# A minibinder against a Eubacteriales head-tail connector protein

This site on the head-tail connector protein from Eubacteriales poses a mixed chemical problem. Its helices expose nonpolar side chains close to acidic and basic ones, so a binder must cover greasy surface while accommodating charges that are costly to strip of water. Every structure and outcome here is computed, and none comes from a binding measurement.

Target sequence: MNDTKATIEKFEIDLNELKEFLNIYDNSDDTLLNSLVFAGKQYIKDYTGLTEEEMVEKKESLKIALFLIVSDLYDNRGQQSLQNKRNTMLTSILDMYCKNYLH

Starting binder sequence: SPDEEEKEILRGMAQLMLSMSEDLLEETKNPEIRKMIQKAYNFTKKILENFDKMDDKEVARKVLKALKMMVDIFRAIEADNQ

This is the structural model for those sequences.
Amino acid sequence: MNDTKATIEKFEIDLNELKEFLNIYDNSDDTLLNSLVFAGKQYIKDYTGLTEEEMVEKKESLKIALFLIVSDLYDNRGQQSLQNKRNTMLTSILDMYCKNYLH
Amino acid sequence: SPDEEEKEILRGMAQLMLSMSEDLLEETKNPEIRKMIQKAYNFTKKILENFDKMDDKEVARKVLKALKMMVDIFRAIEADNQ
Repeated sequence: MNDTKATIEKFEIDLNELKEFLNIYDNSDDTLLNSLVFAGKQYIKDYTGLTEEEMVEKKESLKIALFLIVSDLYDNRGQQSLQNKRNTMLTSILDMYCKNYLH
Repeated sequence: SPDEEEKEILRGMAQLMLSMSEDLLEETKNPEIRKMIQKAYNFTKKILENFDKMDDKEVARKVLKALKMMVDIFRAIEADNQ
């Protein structure tokens, strides 16, 4: 039985919504975008310590965080312009989910 | 409560974006980009002014739009620096 991804299916984003956010109007980067979404989800989990269940409970706000991560990765593949401000915004947002910041 | 916690996270995001847009406005000289930053600042400020009047989904939708404005600003600054 290969059903290990049931919890991941619950915290999902709409690829077309992500593409609209990024002003992408064709399908040429769909495989790349799916890979960045996967990497972004893992980065959130690693940084915050949130479980999949906890991510589903906060899915509206975590979608926003994920879109920021994906935009960062998509825009800066091989370039580092303005990276400090983008990184500060991302880490400031993710810090809001960490237990020691919420206490 | 979980619902209250998530809404407060969204408030924090808006506060962060407002602060960052203030910093960007001080640092940015290009008048076209300054106009973009001013729009993002004004939009985000209205989110915070009306925050308690909105439900969680409406807040999330507006905060996501504010983020899109900020990403568009980052893209414009980066293009301008090329």

The 82-residue binder meets the target through its helices 1 and 3. Each variant is made from the best design so far and compared with it. Target residues are always labelled as such, and all others belong to the binder.

## The two contact helices

The first variant combines Ile9→Met, Leu16→Phe and Glu27→Ile on helix 1, and the prediction is impaired binding. Originally, Ile9 rests against target Lys58, Met96 and Tyr97, Leu16 lies on target Met89, Ser92 and Ile93, and Glu27 forms a salt bridge with target Lys85. The variant cannot be placed reliably on the target, so its contacts are unknown and no single edit can be blamed.

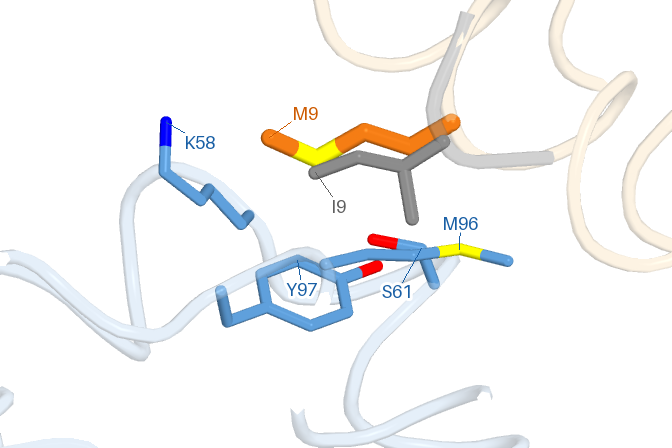
Ile9→Met, with the old side chain in gray, the new one in orange, and target Lys58, Ser61, Met96 and Tyr97 in blue. Throughout, dashed lines are the polar contacts of just the one model drawn; the text goes by what most predictions agree on, which may be fewer bonds.

What Arg75→Ala does on helix 3, basically, is leave predicted binding about where it was. Arginine pairs with target Asp75 and hydrogen-bonds to the backbone of target Leu22, whereas alanine only grazes target Arg86. Those polar links may earn little more than they cost in lost hydration. The starting design stays.

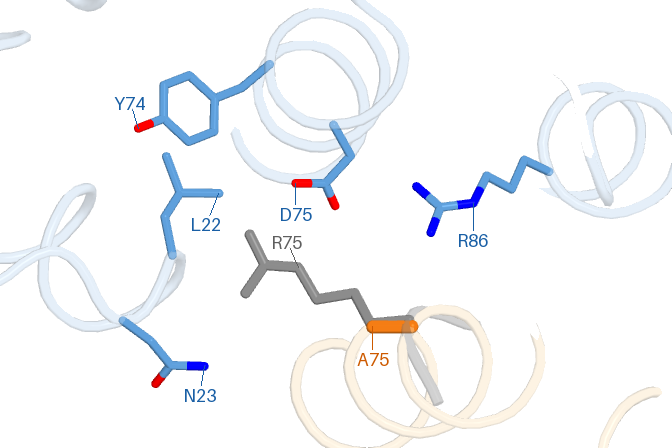
Arg75→Ala beside target Leu22, Asp75 and Arg86.

Here is the call for Met17→Phe on helix 1: predicted binding is up. Methionine hardly reaches target Met89, but phenylalanine settles against target Met89 and Ile93, and nearby Met20 gains contact with target Lys85. The broad, rigid ring probably covers this nonpolar patch more fully. Phe17 is carried forward.

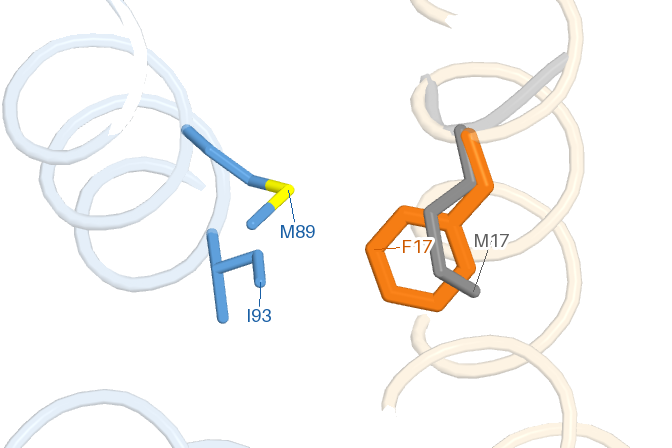
Met17→Phe beside target Met89 and Ile93.

## Around target Arg86 and Met89

The binder bearing Phe74→Leu on helix 3 is expected to stick less well than the best design so far. Phenylalanine spans target Leu82, Lys85, Arg86 and Met89, while leucine keeps only target Lys85. Val71 also loses touch with target Ser71. Leucine may simply be too short for this position.

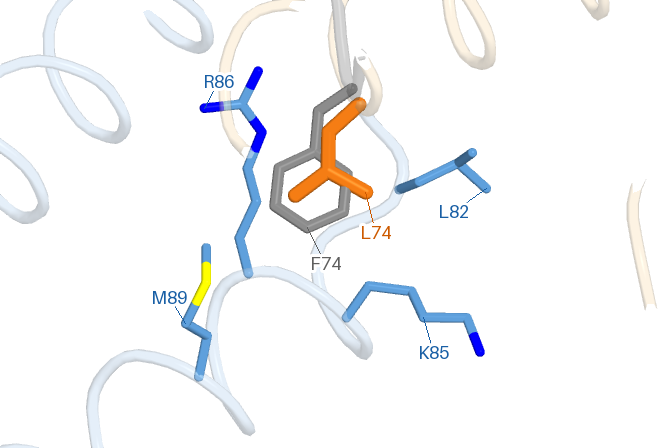
Phe74→Leu among target Leu82, Lys85, Arg86 and Met89.

Bearing Leu16→Tyr on helix 1, the binder is predicted to bind less strongly. Tyrosine retains target Met89 and Ser92 but trades target Ile93 for target Thr88, and Met20 comes away from target Met89. The larger, hydroxyl-tipped ring seems to disturb nonpolar packing that leucine allows.

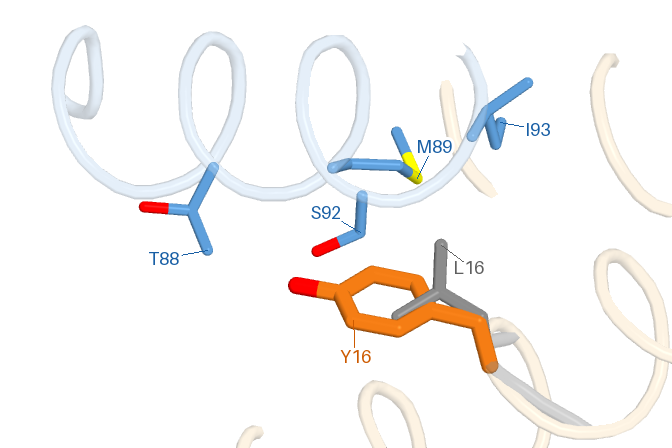
Leu16→Tyr near target Thr88, Met89, Ser92 and Ile93.

The Phe74→Trp variant is assessed next, and its computed binding is on par with that of the best design so far. Of phenylalanine's partners, tryptophan keeps only target Arg86, while Met20 and Leu24 lose target Lys85. These thinner contacts do not explain why binding holds. The edit is not kept.

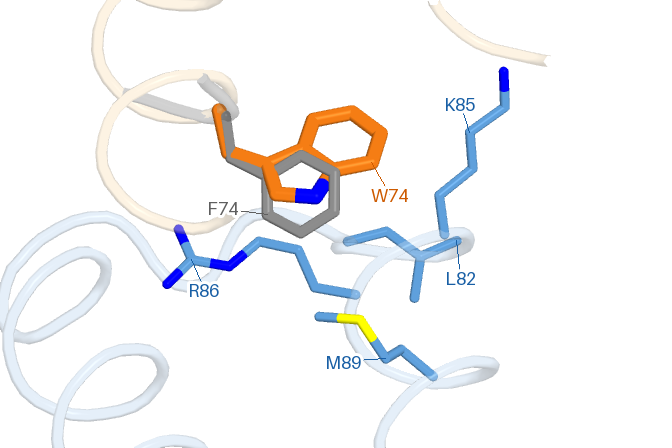
Phe74→Trp among target Leu82, Lys85, Arg86 and Met89.

For Glu78→Gln, near the end of helix 3, the prediction is impaired binding. Glutamate lies against target Leu82 and forms a salt bridge with target Arg86, whereas glutamine merely brushes target Ser81 and Leu82. Because the side chains are nearly the same size, the missing negative charge is the likely cause.

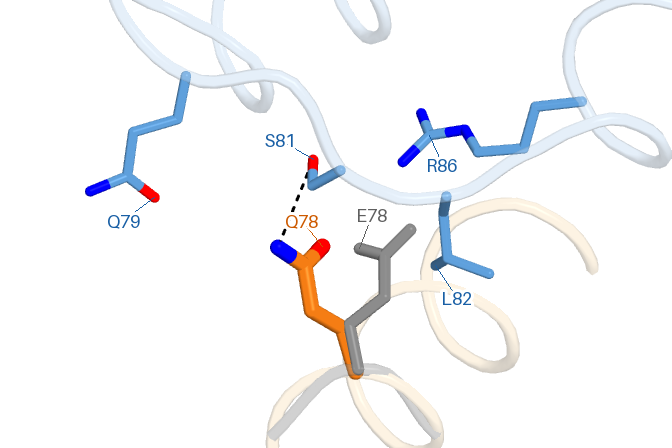
Glu78→Gln near target Ser81, Leu82 and Arg86.

## Target Ser61, Ile64 and their surroundings

What Met13→Phe does on helix 1 is reduce predicted binding. Methionine sits against target Ser61, Ile64 and Ile93. Phenylalanine keeps these and adds target Met96 and Tyr97, although Phe74 loses target Lys85. Touching more residues need not mean fitting better, and a flexible chain may suit this space where a rigid ring strains it.

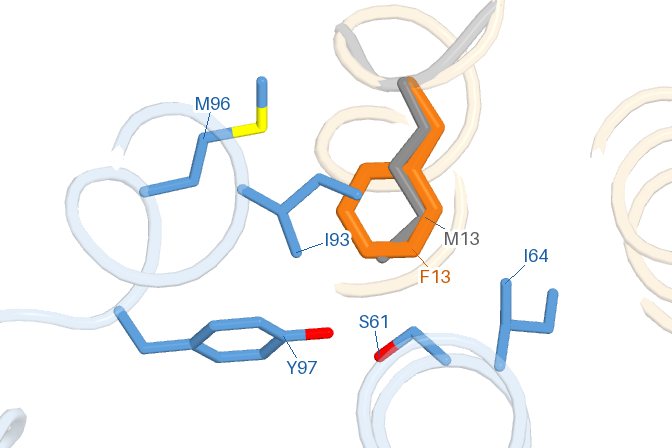
Met13→Phe among target Ser61, Ile64, Ile93, Met96 and Tyr97.

Here is the call for Leu10→Lys on helix 1 with Leu64→Val and Arg75→Lys on helix 3: predicted binding is sharply down. Beforehand, Leu10 touches target Ser61, Leu64 nestles among target Phe21, Ile64 and Phe67, and Arg75 engages target Leu22 and Asp75. No trustworthy bound structure emerges for the variant. Adding a charge at the interface and shortening a nonpolar side chain could both hurt, but the edits cannot be separated.

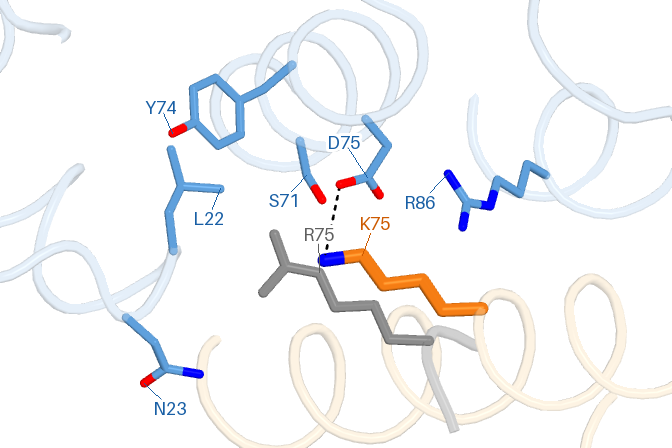
Arg75→Lys near target Leu22, Ser71 and Asp75.

The binder bearing Ile9→Leu is expected to stick less well than the best design so far. Both isomers contact target Lys58, Met96 and Tyr97, and Met13 even gains target Tyr97. The contacts leave this loss unexplained.

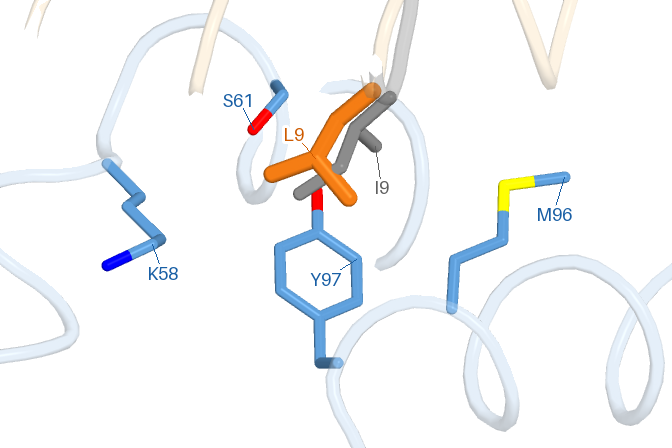
Ile9→Leu beside target Lys58, Ser61, Met96 and Tyr97.

Bearing Glu6→Asp and Leu24→Phe on helix 1 and Asp56→Leu on helix 3, the binder is predicted to bind more strongly. Asp6 preserves glutamate's hydrogen bonds to target Ser61 and to the backbone of target Glu60 and Ser61. Phe24 keeps leucine's contact with target Lys85 and adds target Leu82. Leu56 leans on target Glu60, whereas Asp56 has no lasting partner, and Pro2 now meets target Glu57.

Removing a negative charge near an acidic stretch of the target plausibly helps, though the gain belongs to the combination. All three edits are carried forward.

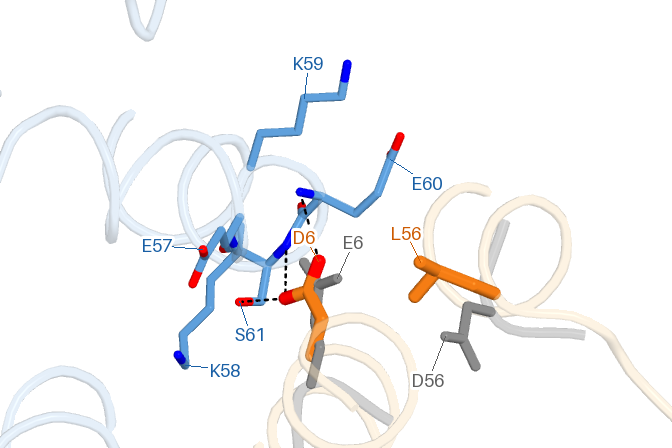
Glu6→Asp and Asp56→Leu beside target Glu57, Lys58, Glu60 and Ser61.

## Helix 2 and the binding face of helix 3

The next variant joins Gln38→Glu on helix 2 with Ala60→Gly and Asp72→Glu on helix 3, and its computed binding is weaker than that of the best design so far. Before and after, position 38 has no stable target contact and position 72 only skims target Asn23. Glycine gives up alanine's firm contact with target Glu60, and Val71 loses target Phe21 and Ser71, although some contacts form elsewhere. Glycine may loosen the helix, but it is not tested alone.

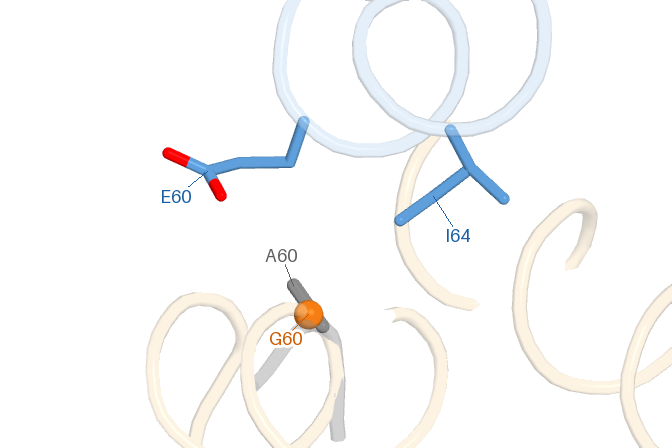
Ala60→Gly beside target Glu60 and Ile64.

For Lys39→Arg on helix 2, the prediction is essentially unaltered binding. Neither side chain holds a contact with the target, and both are positive, so the interface probably registers little difference. Lys39 stays.

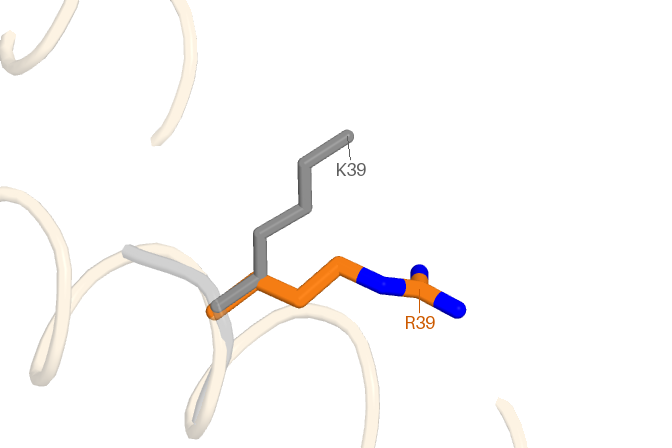
Lys39→Arg, with no target residue near enough to draw.

What Phe74→Arg does is boost predicted binding. The ring's contacts with target Leu82, Arg86 and Met89 give way to a salt bridge with target Asp72. Leu67 picks up target Met89 as Leu16 releases it, while Ile9 loses target Met96 and Phe24 loses target Lys85. Arginine's length and charge apparently reach an acidic partner that phenylalanine, leucine and tryptophan cannot use. Arg74 is carried forward.

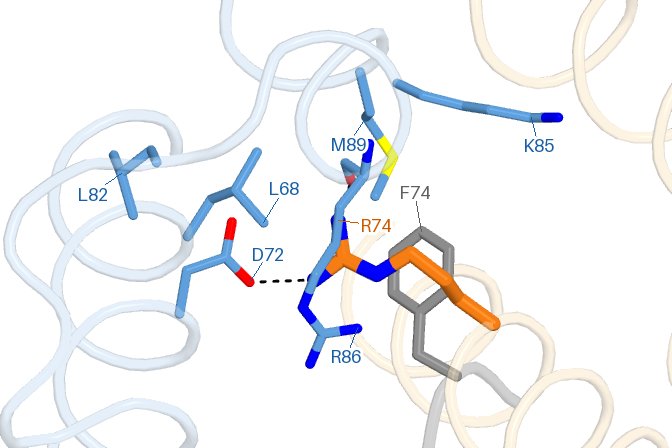
Phe74→Arg among target Asp72, Leu82, Arg86 and Met89.

Here is the call for Leu56→Phe, Leu64→Phe and Lys68→Arg, all on helix 3: predicted binding is far down. The rings keep the leucines' partners, target Glu60 for position 56 and target Phe21, Ile64 and Phe67 for position 64. Arg68 still touches target Phe21 and bonds to target Asn23, but lacks lysine's hydrogen bond to the backbone of target Phe21. Asp6 also lets go of target Glu60, and Pro2 of target Glu57. The added bulk may shift the binder, though no edit can be singled out.

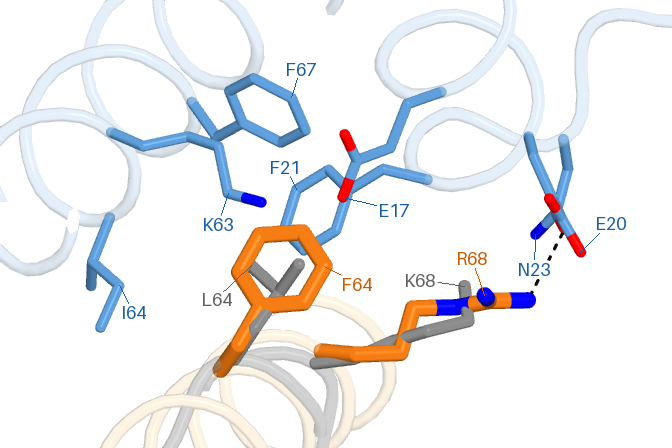
Leu64→Phe and Lys68→Arg near target Phe21, Asn23, Ile64 and Phe67.

The binder bearing Glu5→Leu and Met20→Leu on helix 1 and Ala60→Thr on helix 3 is expected to stick about as well as the best design so far. Leu5 forfeits the salt bridge to target Lys58, Leu20 takes methionine's place against target Met89, and Thr60 firms up a faint contact with target Glu60. Lys68 loses its hydrogen bond to the backbone of target Phe21. Gains and losses may cancel, or each may be small. These edits are not kept.

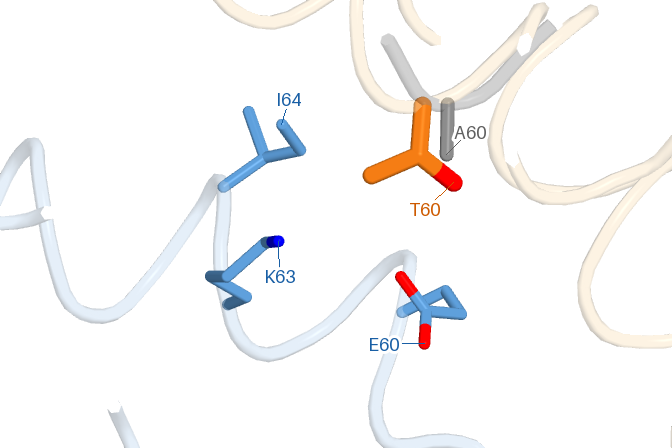
Ala60→Thr beside target Glu60, Lys63 and Ile64.

## The whole interface

The best design overall carries Glu6→Asp, Met17→Phe, Leu24→Phe, Asp56→Leu and Phe74→Arg. It has a confidently modelled interface and is predicted to bind far better than the start.

Final binder sequence: SPDEEDKEILRGMAQLFLSMSEDFLEETKNPEIRKMIQKAYNFTKKILENFDKMDLKEVARKVLKALKMMVDIRRAIEADNQ

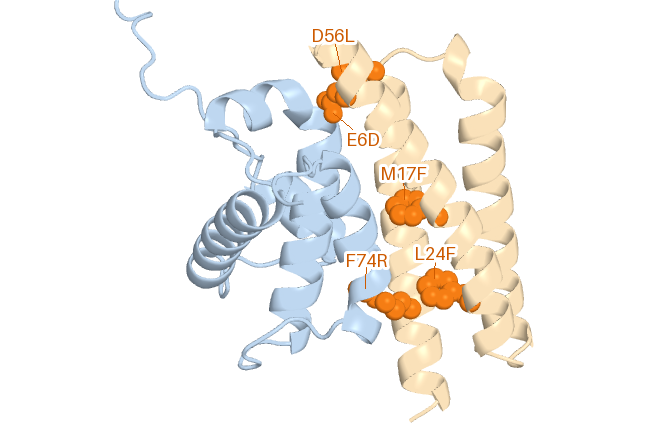
The final complex, with the target in pale blue, the binder in pale orange and the side chains that differ from the start as orange spheres.

The predictions favor a closely fitted nonpolar center. On helix 1, that means an aromatic ring at position 17 against target Met89 and Ile93, supported by Ile9, flexible Met13 and compact Leu16. On helix 3, Leu64 and Leu67 cover target Phe21 and Ile64.

Around that center, they favor a long, positive side chain at position 74 for target Asp72. Asp6 and Lys68 supply hydrogen bonds to the target backbone, though the case for Asp6, Phe24 and Leu56 rests on their joint result. Glutamate is preferred to glutamine at position 78, although its salt bridge is absent from the final model.

The predictions argue against phenylalanine at position 13, tyrosine at 16, and leucine at 9 or 74. Less certainly, because the evidence comes from combined edits, they also discourage lysine at position 10, glycine at 60, and either shrinking or enlarging Leu64.